The target is 12108_t:CDS:1, from Glomeraceae.

Target sequence: MFYVYVLKCIDNKYYVGSTADLNVRNRQHLNGSGSAWTRKYPPICIEWSGKTNNENLETIKTLEYMIQYGIYNVRGGDYCKFDLSIDFAEILYKLICKCPRCDRPGHFDNECACDVCGNRGHLTDECLHCTNCGKRGHSEVDCYNCYKCGRPGHSPDNCDACYLCGERGHFSNDCGYVFP

Starting binder: QNSSSEEASEELEALIRFYESLLKSLDEQIRELEEKMAGSSTPDQRKEMKILRYLRRALMRLRLEAKARLQ

Predicted starting complex, target first:
Amino acid sequence: MFYVYVLKCIDNKYYVGSTADLNVRNRQHLNGSGSAWTRKYPPICIEWSGKTNNENLETIKTLEYMIQYGIYNVRGGDYCKFDLSIDFAEILYKLICKCPRCDRPGHFDNECACDVCGNRGHLTDECLHCTNCGKRGHSEVDCYNCYKCGRPGHSPDNCDACYLCGERGHFSNDCGYVFP
Amino acid sequence: QNSSSEEASEELEALIRFYESLLKSLDEQIRELEEKMAGSSTPDQRKEMKILRYLRRALMRLRLEAKARLQ
Repeated sequence: MFYVYVLKCIDNKYYVGSTADLNVRNRQHLNGSGSAWTRKYPPICIEWSGKTNNENLETIKTLEYMIQYGIYNVRGGDYCKFDLSIDFAEILYKLICKCPRCDRPGHFDNECACDVCGNRGHLTDECLHCTNCGKRGHSEVDCYNCYKCGRPGHSPDNCDACYLCGERGHFSNDCGYVFP
Repeated sequence: QNSSSEEASEELEALIRFYESLLKSLDEQIRELEEKMAGSSTPDQRKEMKILRYLRRALMRLRLEAKARLQ
């Protein structure tokens, strides 16, 4: 069990660290023996702390604060635990920065794809699949298509009636050729 | 040759293990925060939950990409 903590510092800077003894570590930061970051940006208060045995909590809190306050306004003492053979700069960018096209993390803007349909031509929020017909551009409430035959102009309960019929699933006379 | 291809695969496997370790720890943090919010939630707690879920989504995508590169 140990503490993870976040110091709010002057100039909207933040420091994230871990310690077995929160009071000792806070005094070190306040007297300038804690880190170069907290010497340059003296701490104002402990904004958050938690007792944990989660070895990744310091990393998670550092990332959380970088997302919230910007990558250059936050430092954490635990980035040295990462394997140095990994290209961390690209990974950190993808974890922290929103894609400017879709506002979602995990990719560059030239890798953006809709999370619903996989297409790259629109944002995920713009991808409205109708649960009735499977087509984009409307919700089920607004869908004109029968889910049994895929054609417009009737409800599913009427699909087998002599109403508008596609190629099949209807008896007769159908469907789409009445409209044009 | 072979040793260069094996080094790239080993780096991807280490990267996947890194993402999976973070995801496990992140899911613990999300669960703990959900328990704290069960009675009532504060604006700060709701903001934190949004950020944690954002991180989770990013890590899931990065893991999927790394796994695809292993083929």

Every structure here is predicted, and every verdict on binding is computed from those structures rather than measured.

## Variant 1

In the starting binder, Leu22 rests against the target's Asn56 and Thr59, Gln29 against Leu57, and Leu62 against Lys94 and Leu95. What does L22Y+Q29T+L62W do?

Prediction: A large loss, and the starting design remains the running best. The model cannot place this variant reliably. Two bulky rings replacing leucines may crowd the interface, though no single swap can be blamed.

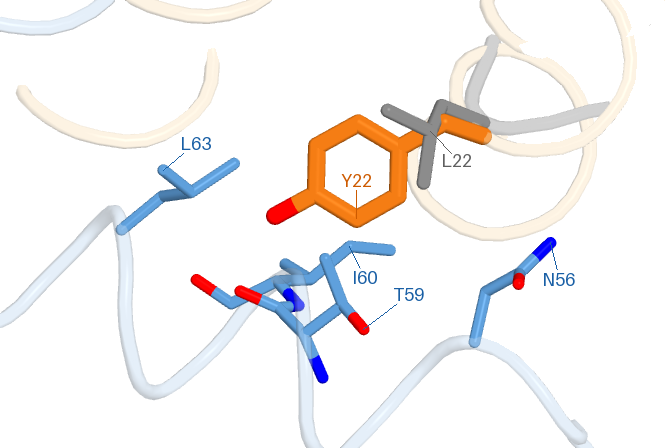
L22Y is overlaid on the earlier pose, with the old side chain gray, the new one orange, and target residues Asn56, Thr59, Ile60 and Leu63 blue. Dashes in these pictures mark polar contacts in a single prediction; the discussion ignores those that don't recur across predictions.

## Variant 2

The binder's Glu11 grazes target Ser85, and its Ala58 touches Pro105. Its Glu48 forms a salt bridge with target Lys61 but also lies near the negative Glu64. How does E11R+E48R+A58S fare?

Prediction: It comes out ahead and becomes the running best. In a shifted pose, Arg11 pairs with target Asp87, Arg48 pairs with Glu64, and Ser58 meets Leu95. Matching these acidic target residues may outweigh the costs: Arg48 is near the positive Lys61, and binder Arg61 loses its salt bridge to Asp115.

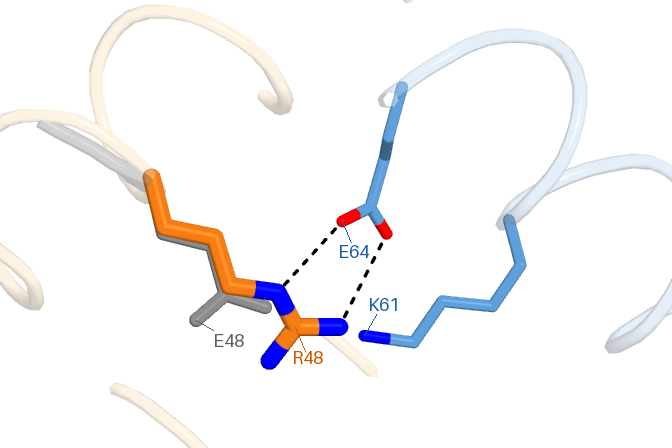
E48R is shown by target Lys61 and Glu64, with the old binder overlaid on the new pose.

## Variant 3

Binder Ser21 hydrogen-bonds to target Asn56 through both side chain and backbone, while binder Arg56 has no regular partner. What follows from S21Y+R56I?

Prediction: The variant is far less likely to bind, by the model, and is dropped. No dependable pose emerges. A tyrosine ring may not fit where the small serine makes close polar contacts.

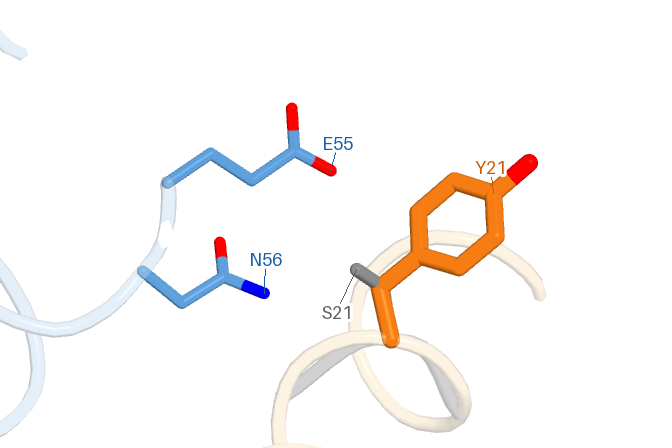
S21Y is overlaid on the earlier pose beside target Glu55 and Asn56.

## Variant 4

Binder Leu26 leans on target Ile60, whereas the binder's Arg56 and Ala68 make no consistent contact. How does L26W+R56V+A68Y compare with the running best?

Prediction: It falls far behind. Its placement is too uncertain for contacts to be read. Crowding at target Ile60 is a plausible cause, since only L26W alters an established contact.

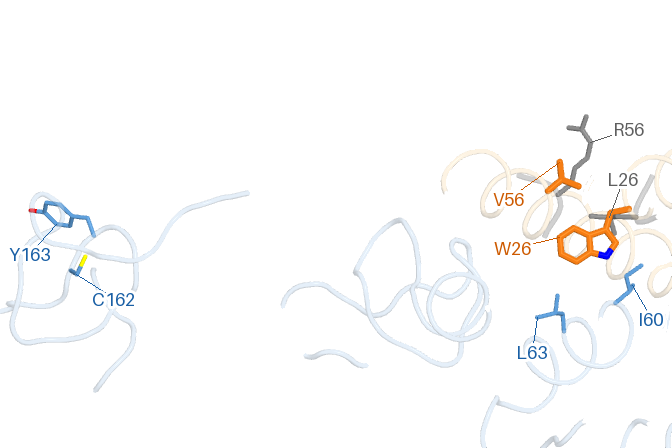
L26W and R56V appear with target Ile60, Leu63, Cys162 and Tyr163.

## Variant 5

On the binder's second helix, Leu59 brushes target Leu95, and Arg63 has no lasting contact. What is the effect of L59E+R63Y?

Prediction: A large loss, so neither swap is kept. The model finds no trustworthy arrangement. Glutamate may be costly beside the target's hydrophobic Leu95, because burying a charge strips away its water.

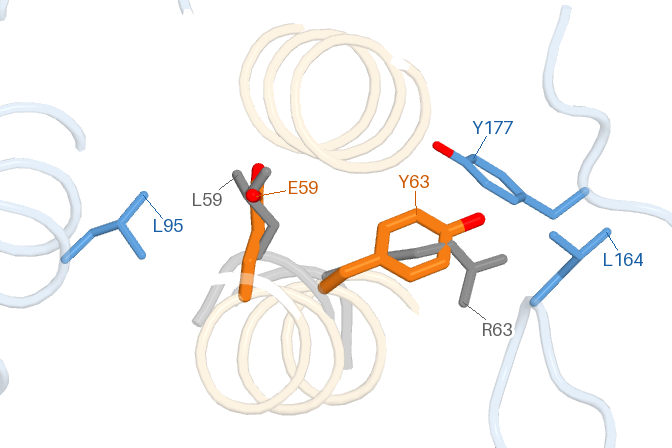
L59E and R63Y are drawn with target Leu95, Leu164 and Tyr177.

## Variant 6

Binder Ser25 hydrogen-bonds to target Asn54 and Asn56, and binder Ile51 lies against Glu64, Ile67 and Gln68. What happens with S25T+I51V?

Prediction: Little changes, and the running best stands. Thr25 preserves the hydrogen bonds and reaches target Ile60, while Val51 lets go of Gln68. The pose shifts, adding contacts such as binder Leu62 with target Ile91. Small gains and losses may cancel.

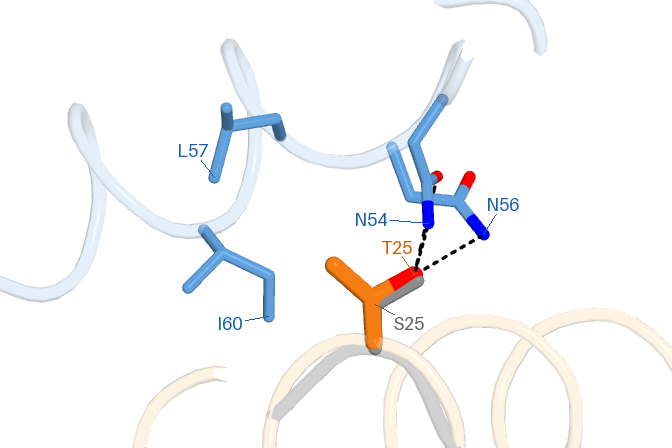
S25T is shown among target Asn54, Asn56, Leu57 and Ile60, with the old binder overlaid on the new pose.

## Variant 7

On the binder's first helix, Ala14 touches target Leu84, while Glu20 and Asp27 have no stable partners. Where does A14M+E20M+D27V land?

Prediction: Behind the running best. Met14 now meets target Asp83, and Met20 and Val27 reach the target's Leu164 and Tyr163, outside the main site. These added contacts do not explain the loss, but they show that touching more of the target need not help.

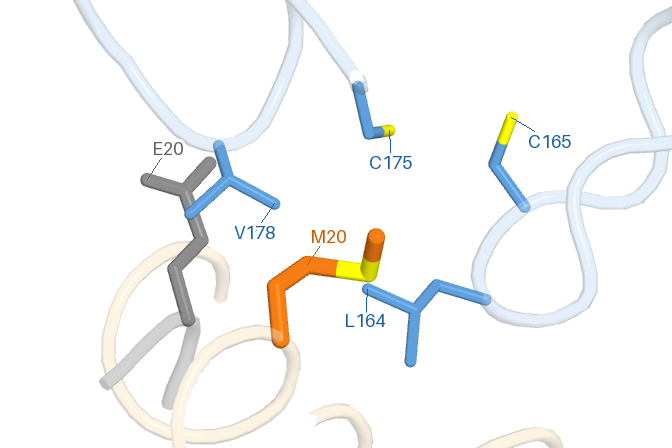
E20M appears with target Leu164, Cys165, Cys175 and Val178.

## Variant 8

The binder's Glu20 does not engage the target steadily, but its Glu28 hydrogen-bonds to target Asn54. What comes of E20K+E28D?

Prediction: The two designs are about level, and the swaps are not carried forward. Neither new residue holds a contact, and a shift in pose brings binder Ala14 against target Ile86. The hydrogen bond from Glu28 appears dispensable.

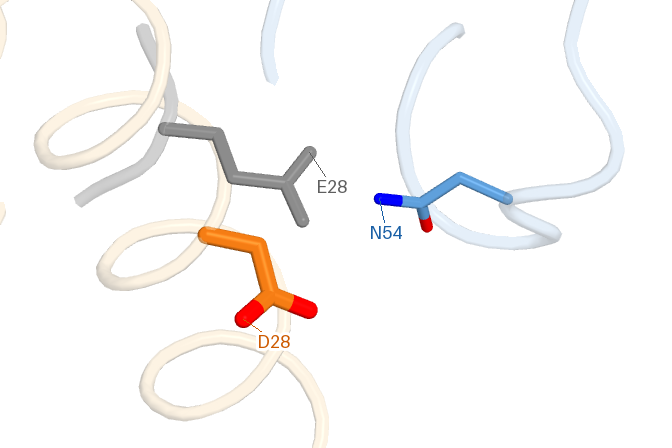
E28D is drawn with target Asn54.

## Variant 9

Neither Arg63 nor Ala68, late in the binder's second helix, keeps in contact with the target. How does R63H+A68M turn out?

Prediction: Binding is about as likely as before, by the model, so the running best stays. The pose moves and binder Leu22 meets target Ile60, but both new side chains remain unengaged. These positions probably lie outside the working interface.

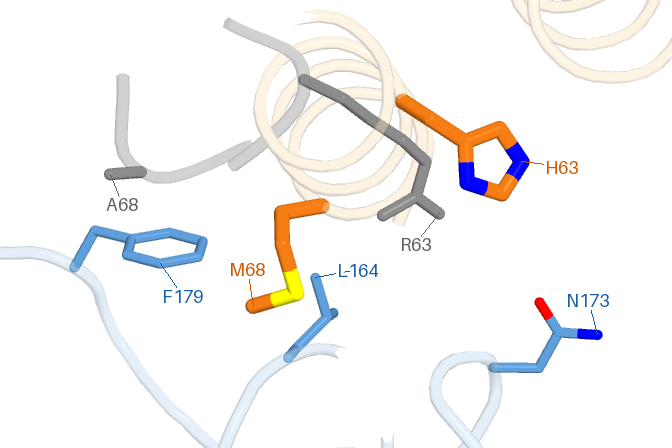
R63H and A68M are shown with target Leu164, Asn173 and Phe179.

## Variant 10

Binder Ile51 contacts target Glu64, Ile67 and Gln68, and binder Leu62 contacts Leu95. Between them, Tyr54 lies against target Ile67 and Pro105 and hydrogen-bonds to the Leu95 backbone. What does I51N+Y54D+L62E bring?

Prediction: A large loss, and the variant is set aside. In an altered pose, Asn51 retains only target Ile67, Asp54 has no firm partner, and Glu62 touches Lys94. Making all three positions polar probably removes much of the second helix's hydrophobic grip.

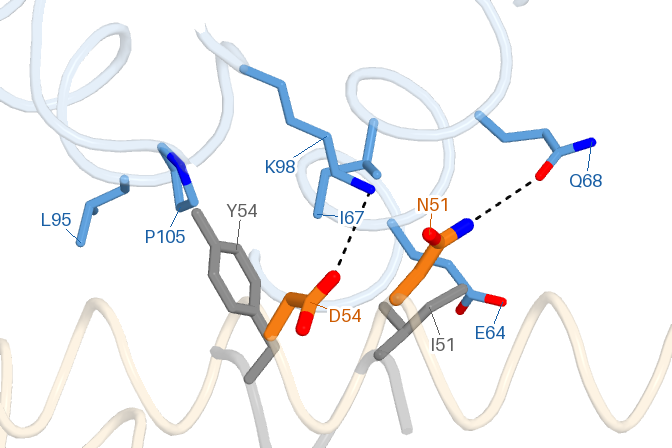
I51N and Y54D appear with target Glu64, Ile67, Gln68, Leu95, Lys98 and Pro105.

## Variant 11

The running best still has Tyr54 against target Ile67 and Pro105, bonded to the backbone of Leu95, which binder Leu59 only skims. How does Y54F+L59A fare?

Prediction: A gain, making this the running best. The binder shifts, and Phe54 settles among target Ile67, Ile96, Gly106, His107 and Phe108. Ala59 still skims target Leu95, which the binder's Phe18 and Tyr19 now reach. Shedding the hydroxyl may let the ring sit in a less polar spot, and alanine may allow a closer approach, but the two effects cannot be separated.

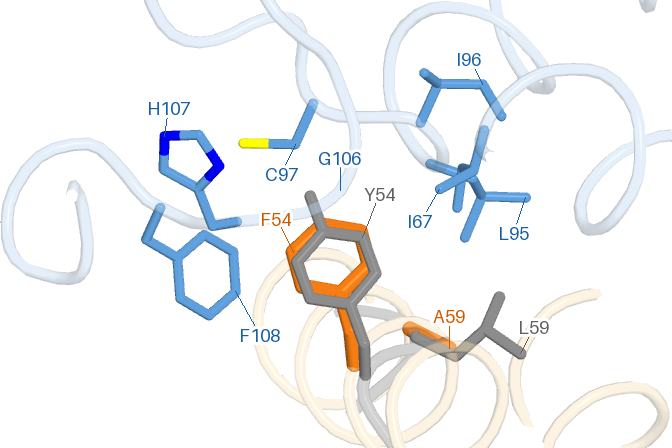
Y54F and L59A are shown with target residues including Ile67, Leu95, Ile96, His107 and Phe108.

## Variant 12

Binder Arg11 now only grazes target Ser85, Ile86 and Asp87. Binder Phe18 nestles among Phe82, Phe88, Ile91 and Leu95, and binder Leu22 touches Ile60 and Leu95. What results from R11N+F18Y+L22V?

Prediction: The variant trails far behind, with no reliable pose. A hydroxyl at position 18 may suit its hydrophobic surroundings poorly, and valine may be too short to replace Leu22.

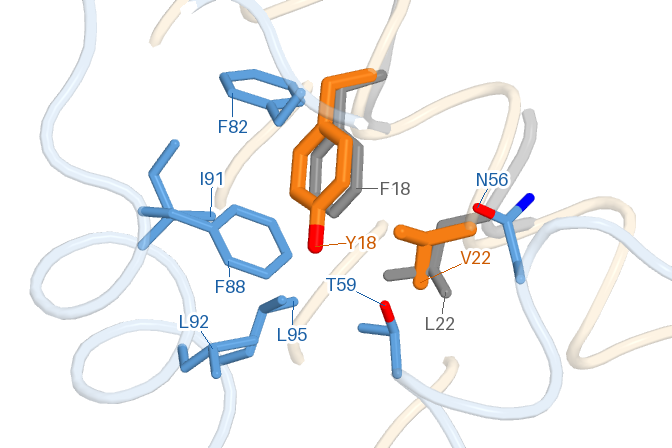
F18Y and L22V are overlaid on the earlier pose, with target residues including Phe82, Phe88, Ile91 and Leu95.

## Variant 13

Binder Ile51 sits against target Glu64 and Ile67, while binder Ala59 lightly touches Leu95. What does I51V+A59I do?

Prediction: Binding becomes less likely, by the model, and the swaps are discarded. Val51 keeps the same partners and Ile59 reaches target Leu92. However, the binder's Leu15 and Phe18 lose Ile91, and Phe18 also loses Leu95. Since I51V was part of a neutral variant earlier, the likelier cause is bulk at position 59 displacing the first helix.

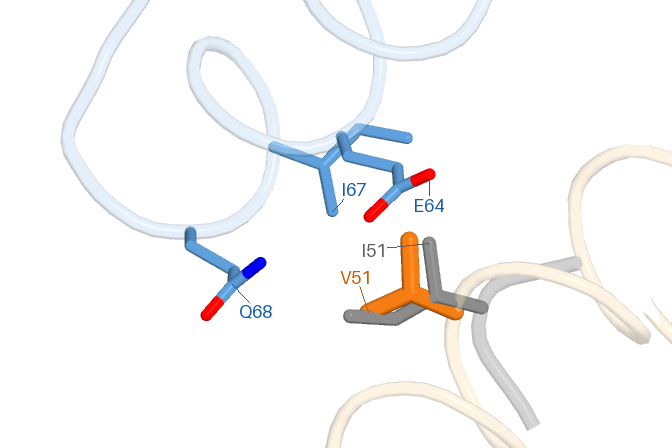
I51V is drawn with target Glu64, Ile67 and Gln68.

## Variant 14

Binder Leu22 contacts target Ile60 and Leu95, and binder Lys47 contacts Gln68. The binder's Phe54 occupies the pocket that includes Ile67, Ile96 and Phe108. How does L22F+K47N+F54L compare?

Prediction: It comes out far behind. Phe22 adds target Leu63, but Asn47 hardly reaches Gln68, and Leu54 touches only Pro105. The binder's Phe18 and Tyr19 both lose target Leu95. Vacating the pocket probably hurts, and the larger residue at 22 may disturb its neighbours.

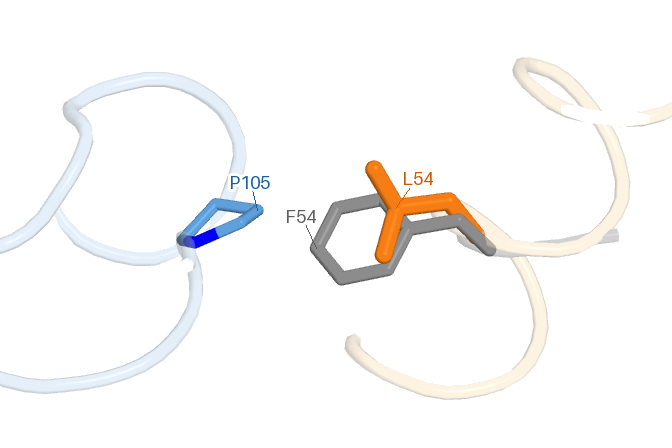
F54L appears by target Pro105, with the old binder overlaid on the new pose.

## Variant 15

Binder Ser25 hydrogen-bonds to target Asn54 and Asn56, and binder Gln29 rests on Leu57. The binder's Ser58 bonds to the Leu95 backbone and touches Phe108. What happens with S25G+Q29E+S58R?

Prediction: No clear change, leaving the running best in place. The Gly25 backbone and Glu29 both hydrogen-bond to target Asn54. Arg58 bonds to the target's Lys94 backbone and lies along Leu95 and Phe108. These replacements may offset losses elsewhere, including binder Phe54's contact with Phe108.

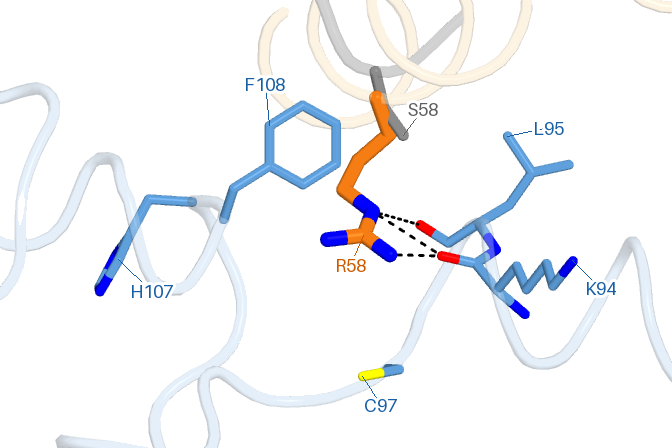
S58R is shown with target Lys94, Leu95, Cys97, His107 and Phe108.

## Variant 16

The binder's Ile51 and Phe54 share target Ile67, with the former also touching Glu64 and the latter filling its pocket. Where does I51A+F54L land?

Prediction: Far behind the running best. The pose changes, both smaller side chains touch only Ile67, and binder Arg57 loses its salt bridge to target Glu111. A second large loss involving F54L suggests that leucine cannot stand in for the ring, although neither variant tests it alone.

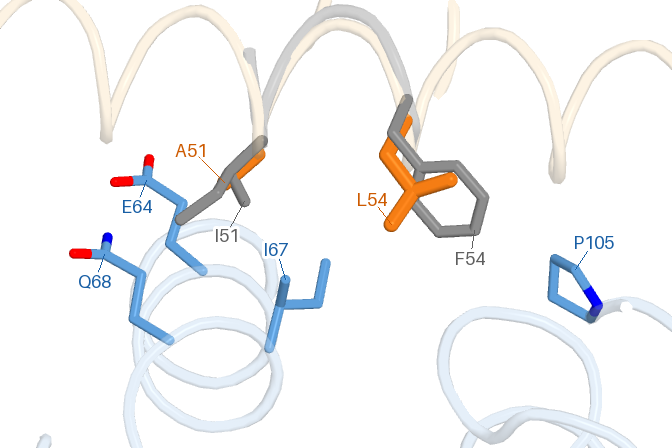
F54L and I51A appear with target Glu64, Ile67, Gln68 and Pro105, with the old binder overlaid on the new pose.

## Variant 17

Binder Leu15 lies against target Ile86 and Ile91, and binder Arg48 forms a salt bridge with Glu64, near Lys61. What is the effect of L15F+R48F?

Prediction: This variant is much less likely to bind, by the model, and is not kept. Phe15 meets target Ile71 and Tyr72, while Phe48 lands on Ser85, Ile86 and Ala89, around where the first helix sat. Such different partners suggest that the original fit is lost, perhaps through crowding at 15 or the missing salt bridge.

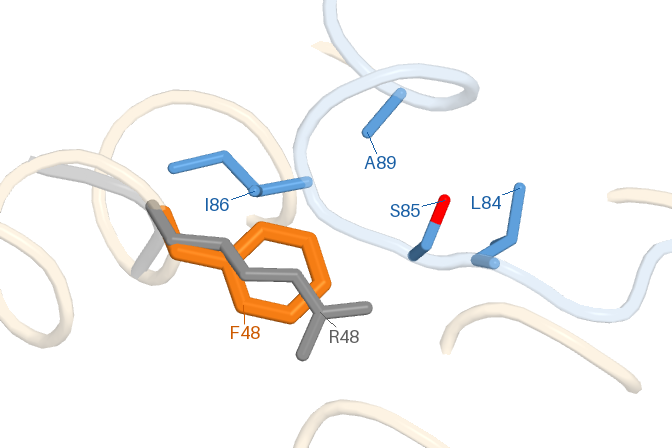
R48F is shown by target Leu84, Ser85, Ile86 and Ala89, with the old binder overlaid on the new pose.

## Variant 18

The binder's Arg48 and Leu52 both contact target Glu64, and its Phe54 sits in the pocket beside Ile67 and Ile96. How does R48F+L52R+F54W turn out?

Prediction: A large loss, with no convincing placement of the binder. Phe48 cannot form a salt bridge, and tryptophan may be too big for the pocket, but any of the three swaps could contribute.

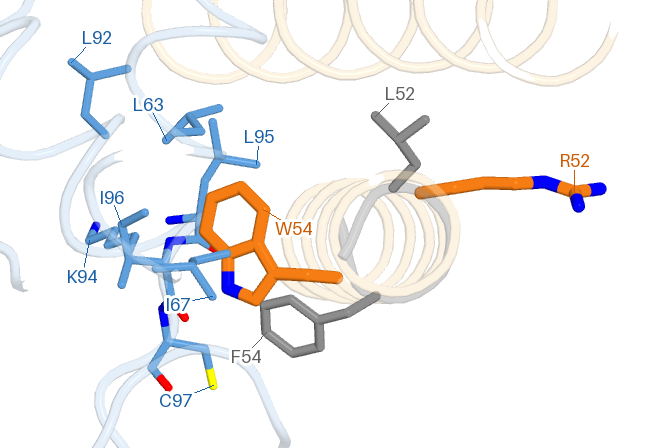
F54W and L52R are overlaid on the earlier pose, with target residues including Leu63, Ile67, Leu95 and Ile96.

## What the target wants

The best design overall is variant 11, which carries E11R+E48R+Y54F+A58S+L59A and shows a large predicted gain over the start.

Final binder: QNSSSEEASERLEALIRFYESLLKSLDEQIRELEEKMAGSSTPDQRKRMKILRFLRRSAMRLRLEAKARLQ

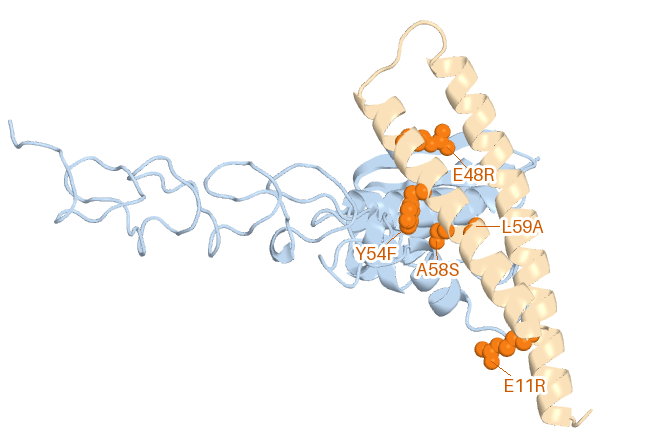
The final complex has the target in pale blue and the binder in pale orange, with side chains that differ from the start as orange spheres.

The predictions favor a hydrophobic face spanning both binder helices. On the first, Leu15, Phe18, Tyr19, Leu22 and Leu26 cover the target's Ile60, Phe82, Ile86, Phe88, Ile91 and Leu95. On the second, Ile51 and Leu55 meet target Ile67, Leu62 meets Leu95, and Phe54 fills the pocket formed by Ile67, Ile96, Gly106, His107 and Phe108. Because swaps always come in groups, each preference is an inference, but phenylalanine at 54 together with a small residue at 59 fares best.

Around this core, the predictions favor polar partners: binder Arg48 for target Glu64, binder Ser21 for Glu55 and Asn56, and a hydrogen-bond donor at 58 for the target backbone at Lys94 or Leu95. Binder positions 25, 28, 29, 63 and 68 tolerate some change.

The predictions weigh against larger rings at binder positions 15, 21, 22 and 26, shortening Leu22, and replacing Phe54 with leucine or tryptophan. They also disfavor phenylalanine at 48, acidic residues at 54, 59 and 62, and extra hydrophobic residues that reach outside the main site.